Mutating a minibinder against a DUF35 domain-containing protein

The target is a DUF35 domain-containing protein from Halobacteria.

Target sequence: MSEREPPITYADWRQALEDDALLGLECRCGAVTATPKRACPACGSRELAARELPTTGTVDSETTIAVPPAGHDSGTVAVVDLGPARLLGRIDGAVEIGDRVVFAGARTADGEPAPVFEPEEN

Starting binder sequence: SEEKIYIFFVYEDEKGRYELDVYVLTEREEKLLDAVEAKDEEELKKKIEEIKKKYGIKTYTIFHFRKEKPKGKPPFDLNFNFFKQLFYN

A model of the two together, with the target as the first chain:
Amino acid sequence: MSEREPPITYADWRQALEDDALLGLECRCGAVTATPKRACPACGSRELAARELPTTGTVDSETTIAVPPAGHDSGTVAVVDLGPARLLGRIDGAVEIGDRVVFAGARTADGEPAPVFEPEEN
Amino acid sequence: SEEKIYIFFVYEDEKGRYELDVYVLTEREEKLLDAVEAKDEEELKKKIEEIKKKYGIKTYTIFHFRKEKPKGKPPFDLNFNFFKQLFYN
């Protein structure tokens, strides 16, 4: 009871991923984040409300990763523009900037679940 | 002693000119280390190598955007632990 609880915890955020949802926070100022925060990164307000985010988006970056040889998996990672917020995620498939992608759930091999996106199919 | 993650943000405009911002992330902070411009891809590559040498950067990630740099902000939420999670899973 020593501090105000944030609207969502990291555990809540991870659980949403496993339930096929993307959970974020919206500030009264209009800023939206795609990961848990204790305060709005734009204005510093602690008046944040939990919000589900769109599960489709557009690839916003090309990514090049330089990783030590002992690394697990360098994989494909991209910034996905969901509209209200951007989210860094893994990509399962080949994509280019401008391609539409859809949230494909959380993937875990040996660690924490992370968001995975895949090309949107017709 | 503290683990560092280096991120290069490359912004390419419609004329093929570049802006490059370099960030370092630790558990405690997200800090802009350097910012440069380049007139073309060859100059960009040279400046990336110069910055890697200047700061002793050996492992890094480059995000390439085909749009103007956002004013005053990184292009997405920078979080040290979240970023590590994505690259080790």

The structures here are computed, and every effect on binding is a prediction drawn from them, not a measurement.

Round 1. Would T59I and T61I hurt how the starting binder sticks to the target?

Prediction: No, likely no real effect. In a binder loop, Thr59 only grazes target Ala66 and Pro68, while the more hydrophobic isoleucine rests against Val67 and Pro68. Binder position 61, on the adjoining strand, makes little contact either way. The starting sequence remains the working design.

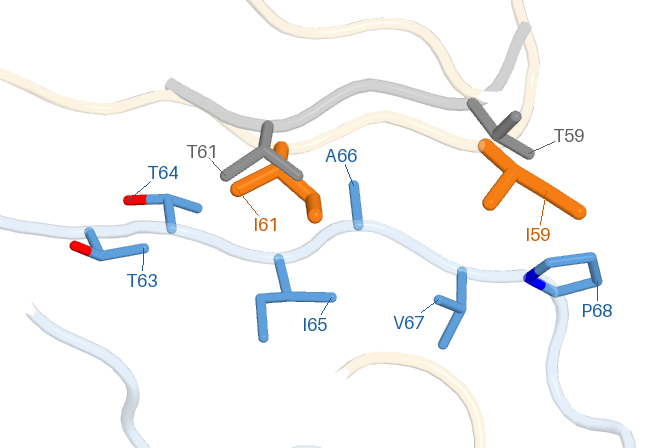
T59I and T61I beside target Thr63 through Pro68, with old side chains gray, new ones orange and target residues blue. In every panel, a dashed line is a polar contact in that particular model; the description keeps to bonds found in a majority of the models.

Round 2. Do T59V and Y88L make this a better or a worse binder?

Prediction: Neither; it should stay comparable. Binder Val59 meets target Val67 and Pro69, but added nonpolar contact here again brings no evident gain. In the binder's second helix, Tyr88 has no consistent partner, and its replacement only skims the target near His72 and Ala109. Neither mutation is kept.

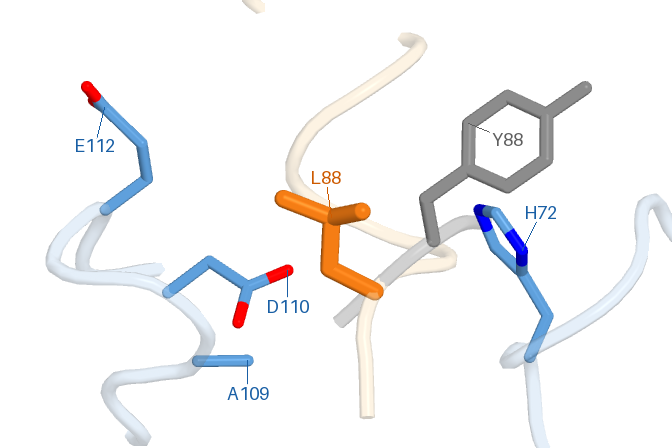
Y88L with target His72, Ala109, Asp110 and Glu112.

Round 3. Is the variant with T59Y and T61L a stronger or weaker binder than the working design?

Prediction: Weaker, so it is dropped. The binder's threonines lie loosely along target Thr63 to Pro68. Bulkier replacements might crowd this stretch, but the variant cannot be placed reliably on the target, so there are no new contacts to check that idea against.

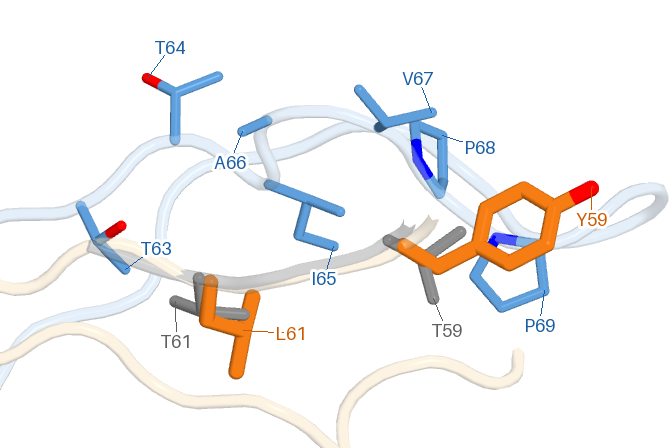
T59Y and T61L alongside target Thr63 through Pro69.

Round 4. Would Y11F, I62L and R66K loosen the binder's hold?

Prediction: No, little change is expected, and the working design stands. Binder position 11 makes no lasting target contact. Position 62 hydrogen-bonds to target Thr64 backbone to backbone, which leucine does just as isoleucine does. Binder Lys66 stays against target Ile97 but lacks arginine's salt bridge to Glu62, suggesting that this bridge is dispensable.

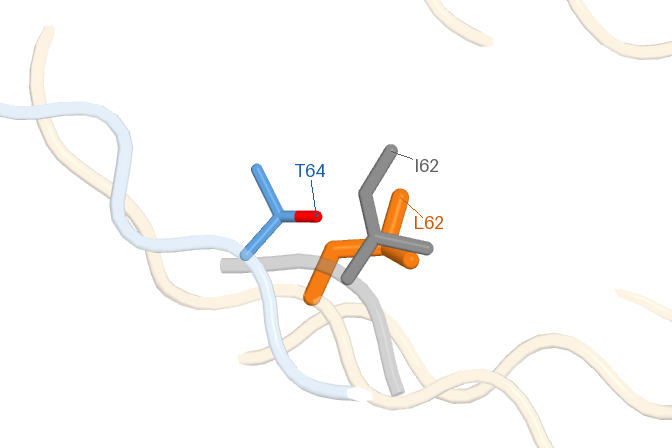
I62L opposite target Thr64.

Round 5. Is the binder better or worse for carrying T59I and R66K?

Prediction: Neither; modelled binding is much the same. Binder Ile59 gains contact with target Val67, and binder Lys66 again keeps target Ile97 while giving up the Glu62 salt bridge. Both mutations appear tolerated, as in their earlier pairings, but neither is adopted.

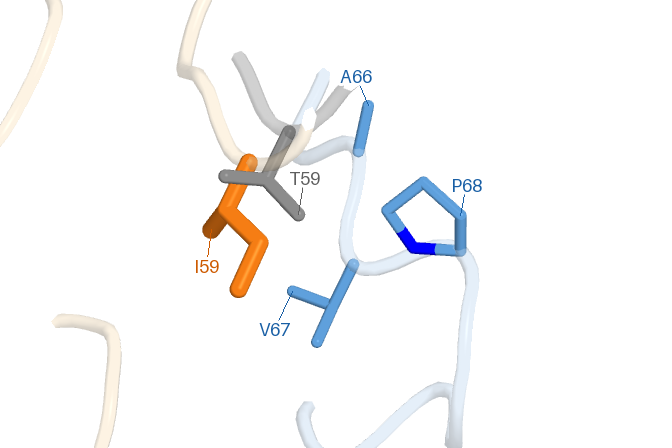
T59I near target Ala66, Val67 and Pro68.

Round 6. Does the variant with F65Y, F76D and F87W bind more strongly or more weakly than the working design?

Prediction: More weakly, and it is set aside. Binder Phe65 and Phe76 both cover target Val79, with the latter also reaching target Leu88, while binder Phe87 lies on target Ile65 and Val77. A charged aspartate plausibly suits this hydrophobic surface poorly, but no dependable bound arrangement emerges to show which mutation matters.

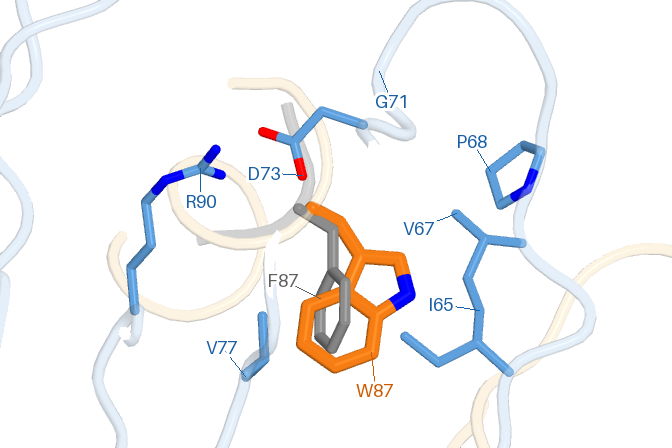
F87W among target residues including Ile65, Val67, Val77 and Arg90.

Round 7. Would F63I, N81K and F87L hurt binding?

Prediction: No, they should actually help. Binder Phe63 lies against target Ser61, Thr63, Val79 and Leu88, whereas the smaller Ile63 only brushes that area. Binder Lys81 reaches target Tyr10, where the shorter asparagine has no regular contact. Binder Leu87 keeps target Ile65 and trades Val77 for Leu88. Slimmer hydrophobic side chains may seat more easily, and lysine's long carbon chain can lie along an aromatic ring, though the credit cannot be divided. All three mutations enter the working design.

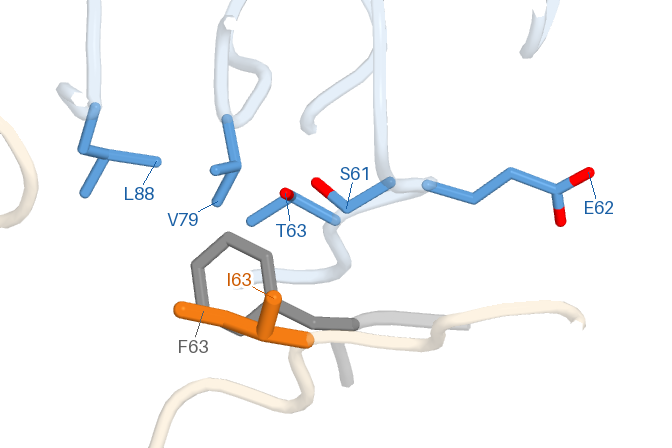
F63I with target Ser61, Glu62, Thr63, Val79 and Leu88.

Round 8. Do K71P and F83L turn this into a better or a worse binder?

Prediction: A far better binder, as modelled. Binder position 71 has no persistent target contact before or after, and position 83 touches target Leu88 as either phenylalanine or leucine. Binder Ile63 now reaches that same target leucine. These contacts hardly explain so large a gain; proline may stiffen its loop, or leucine may let the helix fit more snugly. Both mutations are carried forward.

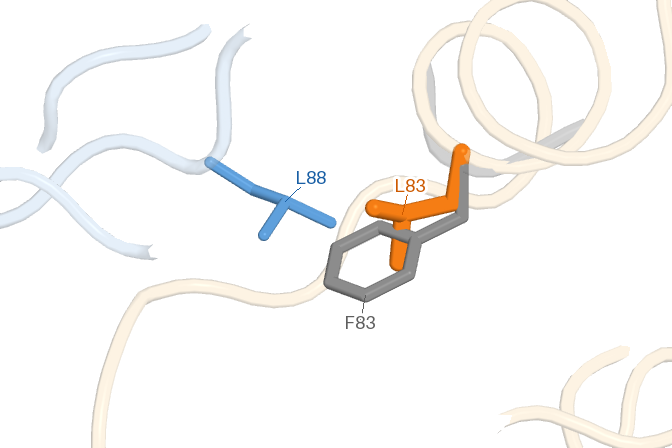
F83L beside target Leu88.

Round 9. Is the variant with K67F, D77G and K81P stronger or weaker than the working design?

Prediction: Much weaker, and it is discarded. Binder Phe67 lies on target Asp60, Ser61 and Val79 but forfeits lysine's salt bridge to Asp60. Binder Asp77 hydrogen-bonds to target Ala34 and Thr35, whereas glycine offers only a backbone bond to Thr35. Binder Pro81 still meets target Tyr10, though proline can distort a helix. The binder also shifts, its Ile62 replacing Tyr60 as the backbone partner of target Ala66. Any of these changes could contribute.

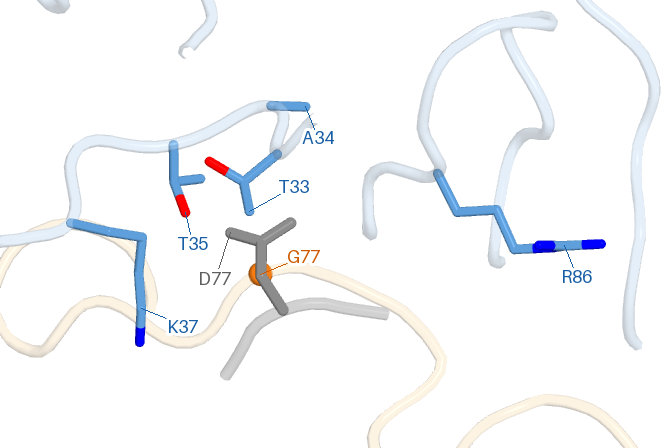
D77G with target Thr33, Ala34, Thr35, Lys37 and Arg86.

Round 10. Would I63Y, F76N and L86F impair how the binder sticks?

Prediction: Yes, they are expected to hurt badly. Binder Ile63, Phe76 and Leu86 all converge on target Leu88. Adding bulk at 63 and 86 while making 76 small and polar may break up that hydrophobic cluster, although the variant's placement is too uncertain to tell. The working design is unchanged.

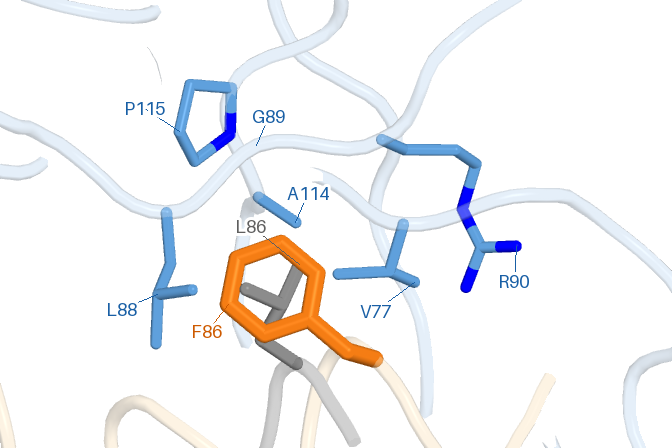
L86F amid target Val77, Leu88, Gly89, Arg90, Ala114 and Pro115.

Round 11. Do T59P, Y60F and I63F yield a better or a worse binder?

Prediction: A far worse one, so none is retained. Binder Pro59 loses threonine's packing against target Val67 and Pro68, while binder Phe60 preserves the backbone bond to target Ala66. The restored binder Phe63 touches target Thr63, Val79 and Leu88, but binder Leu83 comes off that leucine. The ring may crowd its neighbours, which would fit round 7, though the proline could also be responsible.

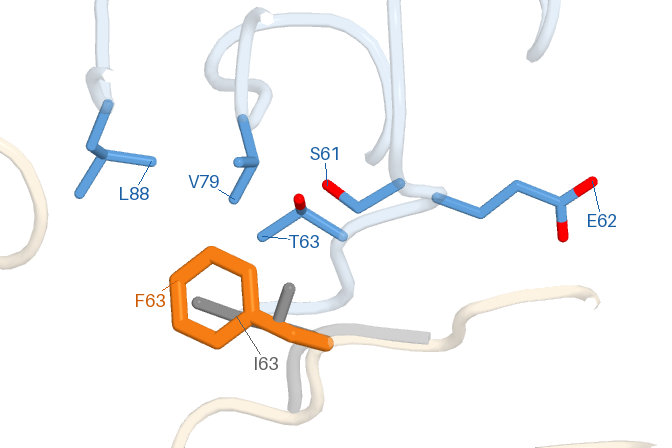
I63F facing target Ser61, Glu62, Thr63, Val79 and Leu88.

Round 12. With F76E, F82W and Q85H, is binding stronger or weaker than in the working design?

Prediction: Far weaker, and the set is rejected. Binder Glu76 forms a salt bridge with target Arg86 but abandons phenylalanine's contacts with Val79 and Leu88. Binder Trp82 keeps the partners of Phe82, including target Trp13 and Pro115. Binder His85 touches target Ala109 and Glu112 without glutamine's hydrogen bonds to their backbones. The new charge pair apparently cannot repay the lost packing and bonds.

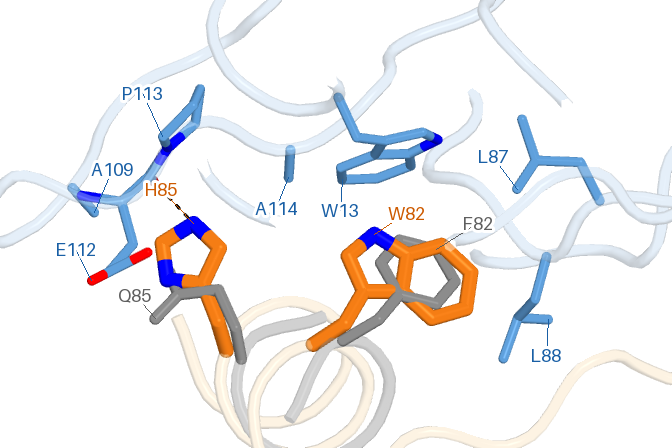
F82W and Q85H with target residues including Trp13, Leu87, Leu88, Ala109 and Glu112.

Round 13. Would R66E and F76E harm the binder's grip?

Prediction: Yes, a large loss is expected. Binder Glu66 still touches target Ile97 but cannot form a salt bridge with the like-charged Glu62. Binder Glu76 leaves target Val79 and Leu88 and scarcely reaches Arg86. Since R66K sheds the Glu62 bridge without apparent cost, the reversed charge or the missing ring is the likelier cause. Neither mutation stays.

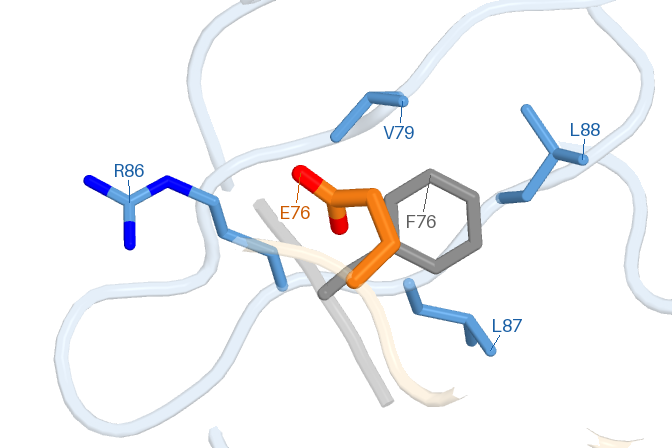
F76E near target Val79, Arg86, Leu87 and Leu88.

Round 14. Do R66V, N79A and L87A leave the binder better or worse?

Prediction: Much worse, so the working design holds. Binder Arg66 normally meets target Glu62 and Ile97, binder Asn79 hydrogen-bonds to the backbone of target Pro36, and binder Leu87 covers target Ile65 and Leu88. Shortening all three probably removes support across the interface, but the variant has no trustworthy modelled position to confirm it.

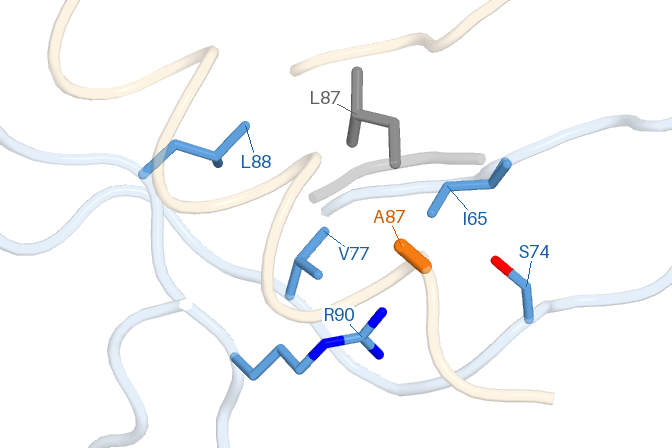
L87A, with the variant overlaid on the earlier design's pose, near target Ile65, Ser74, Val77, Leu88 and Arg90.

Round 15. Is the variant with R66G, F82Y and L86V a stronger or weaker binder than the working design?

Prediction: Weaker, and it is not taken up. Binder Tyr82 adds a hydrogen bond to the backbone of target Leu88. However, binder Gly66 loses the bridge to target Glu62 and most contact with Ile97, and binder Val86 keeps its backbone bond to target Arg90 but no longer packs against it. Glycine's flexibility and valine's poorer fit in helices may add to the cost.

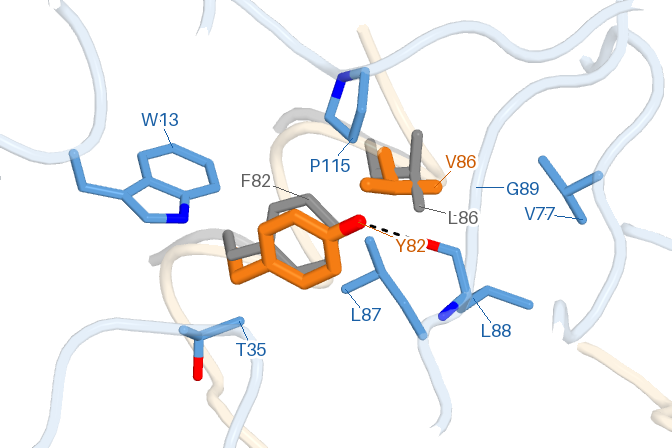
F82Y and L86V with target Trp13, Thr35, Val77, Leu87 through Gly89 and Pro115.

Round 16. Would F76D and D77R hurt how this binder sticks?

Prediction: Yes, they should hurt severely, and both are dropped. Binder Asp76 takes over Asp77's hydrogen bonds to the backbone of target Ala34 and Thr35 and pairs with target Lys37, while binder Arg77 makes only glancing contact. That target loop seems to welcome an aspartate, but supplying it from position 76 sacrifices the packing on target Val79 and Leu88.

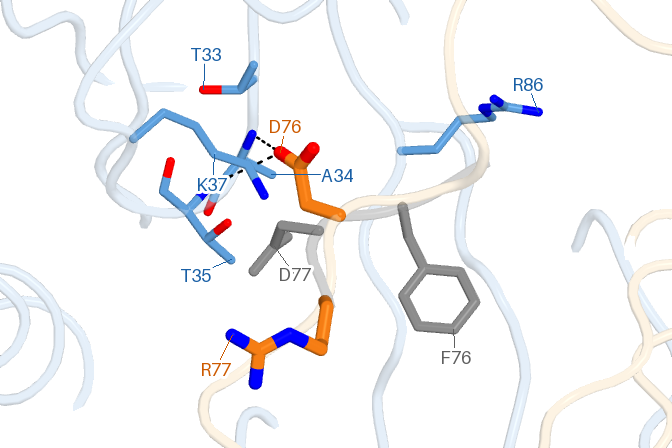
F76D and D77R, with the old binder overlaid on the new pose, beside target Thr33 through Thr35, Lys37 and Arg86.

Round 17. Do T59S and D77E make for a better or a worse binder?

Prediction: A worse one, so neither is kept. Lacking threonine's methyl group, binder Ser59 only skims target Val67 and Pro68. Binder Glu77 retains the hydrogen bond to target Ala34 but loses those to Thr35, and binder Asn79 lets go of target Thr35 and Pro36. With charge unchanged, side-chain length may be what matters at this loop.

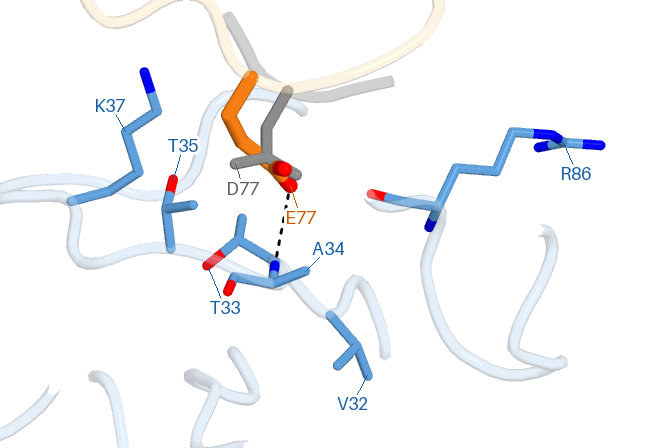
D77E alongside target Val32 through Thr35, Lys37 and Arg86.

Round 18. Is the variant with T61L and L86Y stronger or weaker than the working design?

Prediction: Neither, about on par with it. Binder Leu61 gains packing against target Ile65. Binder Tyr86 keeps leucine's packing partners, adds target Ala114 and hydrogen-bonds to the backbone of target Leu88. Binder Ile63 and Asn79 lose contacts, perhaps offsetting those gains. Position 86 can evidently accommodate a ring, but the working design stays as it is.

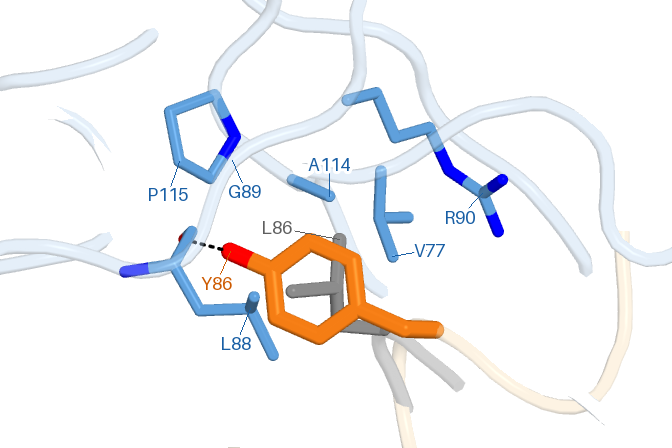
L86Y among target Val77, Leu88, Gly89, Arg90, Ala114 and Pro115.

Round 19. Would L83Y and Y88F weaken the binder's hold?

Prediction: Yes, computed binding falls sharply, and both are rejected. Binder Tyr83 still touches target Leu88, but binder Ile63 and Phe76 no longer do. Binder Tyr88 rests on target Ile65 and Val67 in the working design, and phenylalanine barely reaches them. A ring at 83 may push its neighbours away, consistent with round 8, although neither round isolates that position.

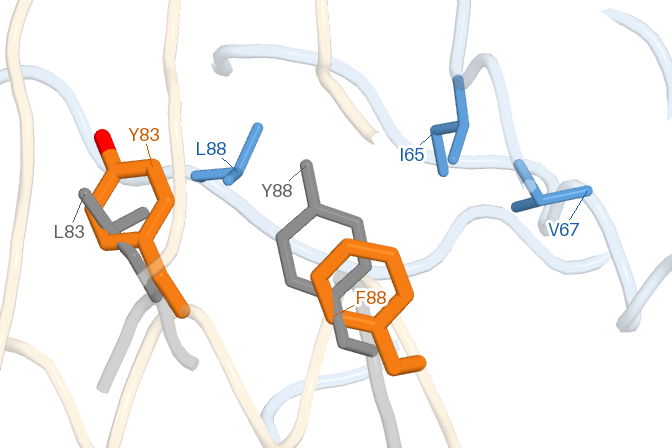
Y88F and L83Y with target Ile65, Val67 and Leu88.

The best design overall comes from round 8. It carries F63I, K71P, N81K, F83L and F87L, has a confidently modelled interface and is predicted to bind far better than the start.

Final binder sequence: SEEKIYIFFVYEDEKGRYELDVYVLTEREEKLLDAVEAKDEEELKKKIEEIKKKYGIKTYTIIHFRKEKPPGKPPFDLNFKFLKQLLYN

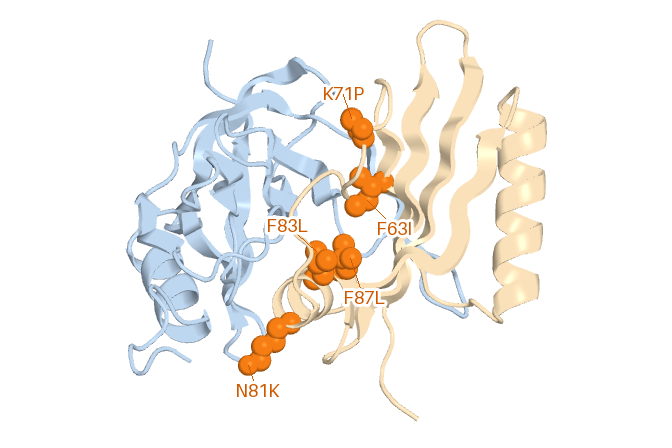
The whole final complex, with the target pale blue, the binder pale orange and side chains that differ from the start as orange spheres.

The predictions favor a binder that pairs a strand with the target and gathers hydrophobic side chains around target Val79 and Leu88. Binder positions 60, 62 and 64 supply the backbone bonds to target Ala66, Thr64 and Glu62. The preferred binder cluster combines aliphatic Ile63, Leu83, Leu86 and Leu87 with aromatic Phe65, Phe76 and Phe82, the last extending to target Trp13 and Pro115. Tyrosine also appears tolerated at 86.

Around that core, the favored binder has short polar side chains, Asp77 and Asn79, bonding to the target loop from Ala34 to Pro36. Its Gln85 bonds to the backbone of target Ala109 and Glu112, its Lys81 lies against target Tyr10, and its positive residues at 66 and 67 face target Glu62 and Asp60.

Because the mutations come in groups, advice on any one position is an inference. The predictions argue against rings at binder positions 63 and 83, polar or acidic residues at 76, replacing Asp77, and removing the positive charge at 66 or 67. They show no reward for extra hydrophobic bulk at 59 or 61, and they favor preserving the fit around target Leu88 over adding a new hydrogen bond or salt bridge at its expense.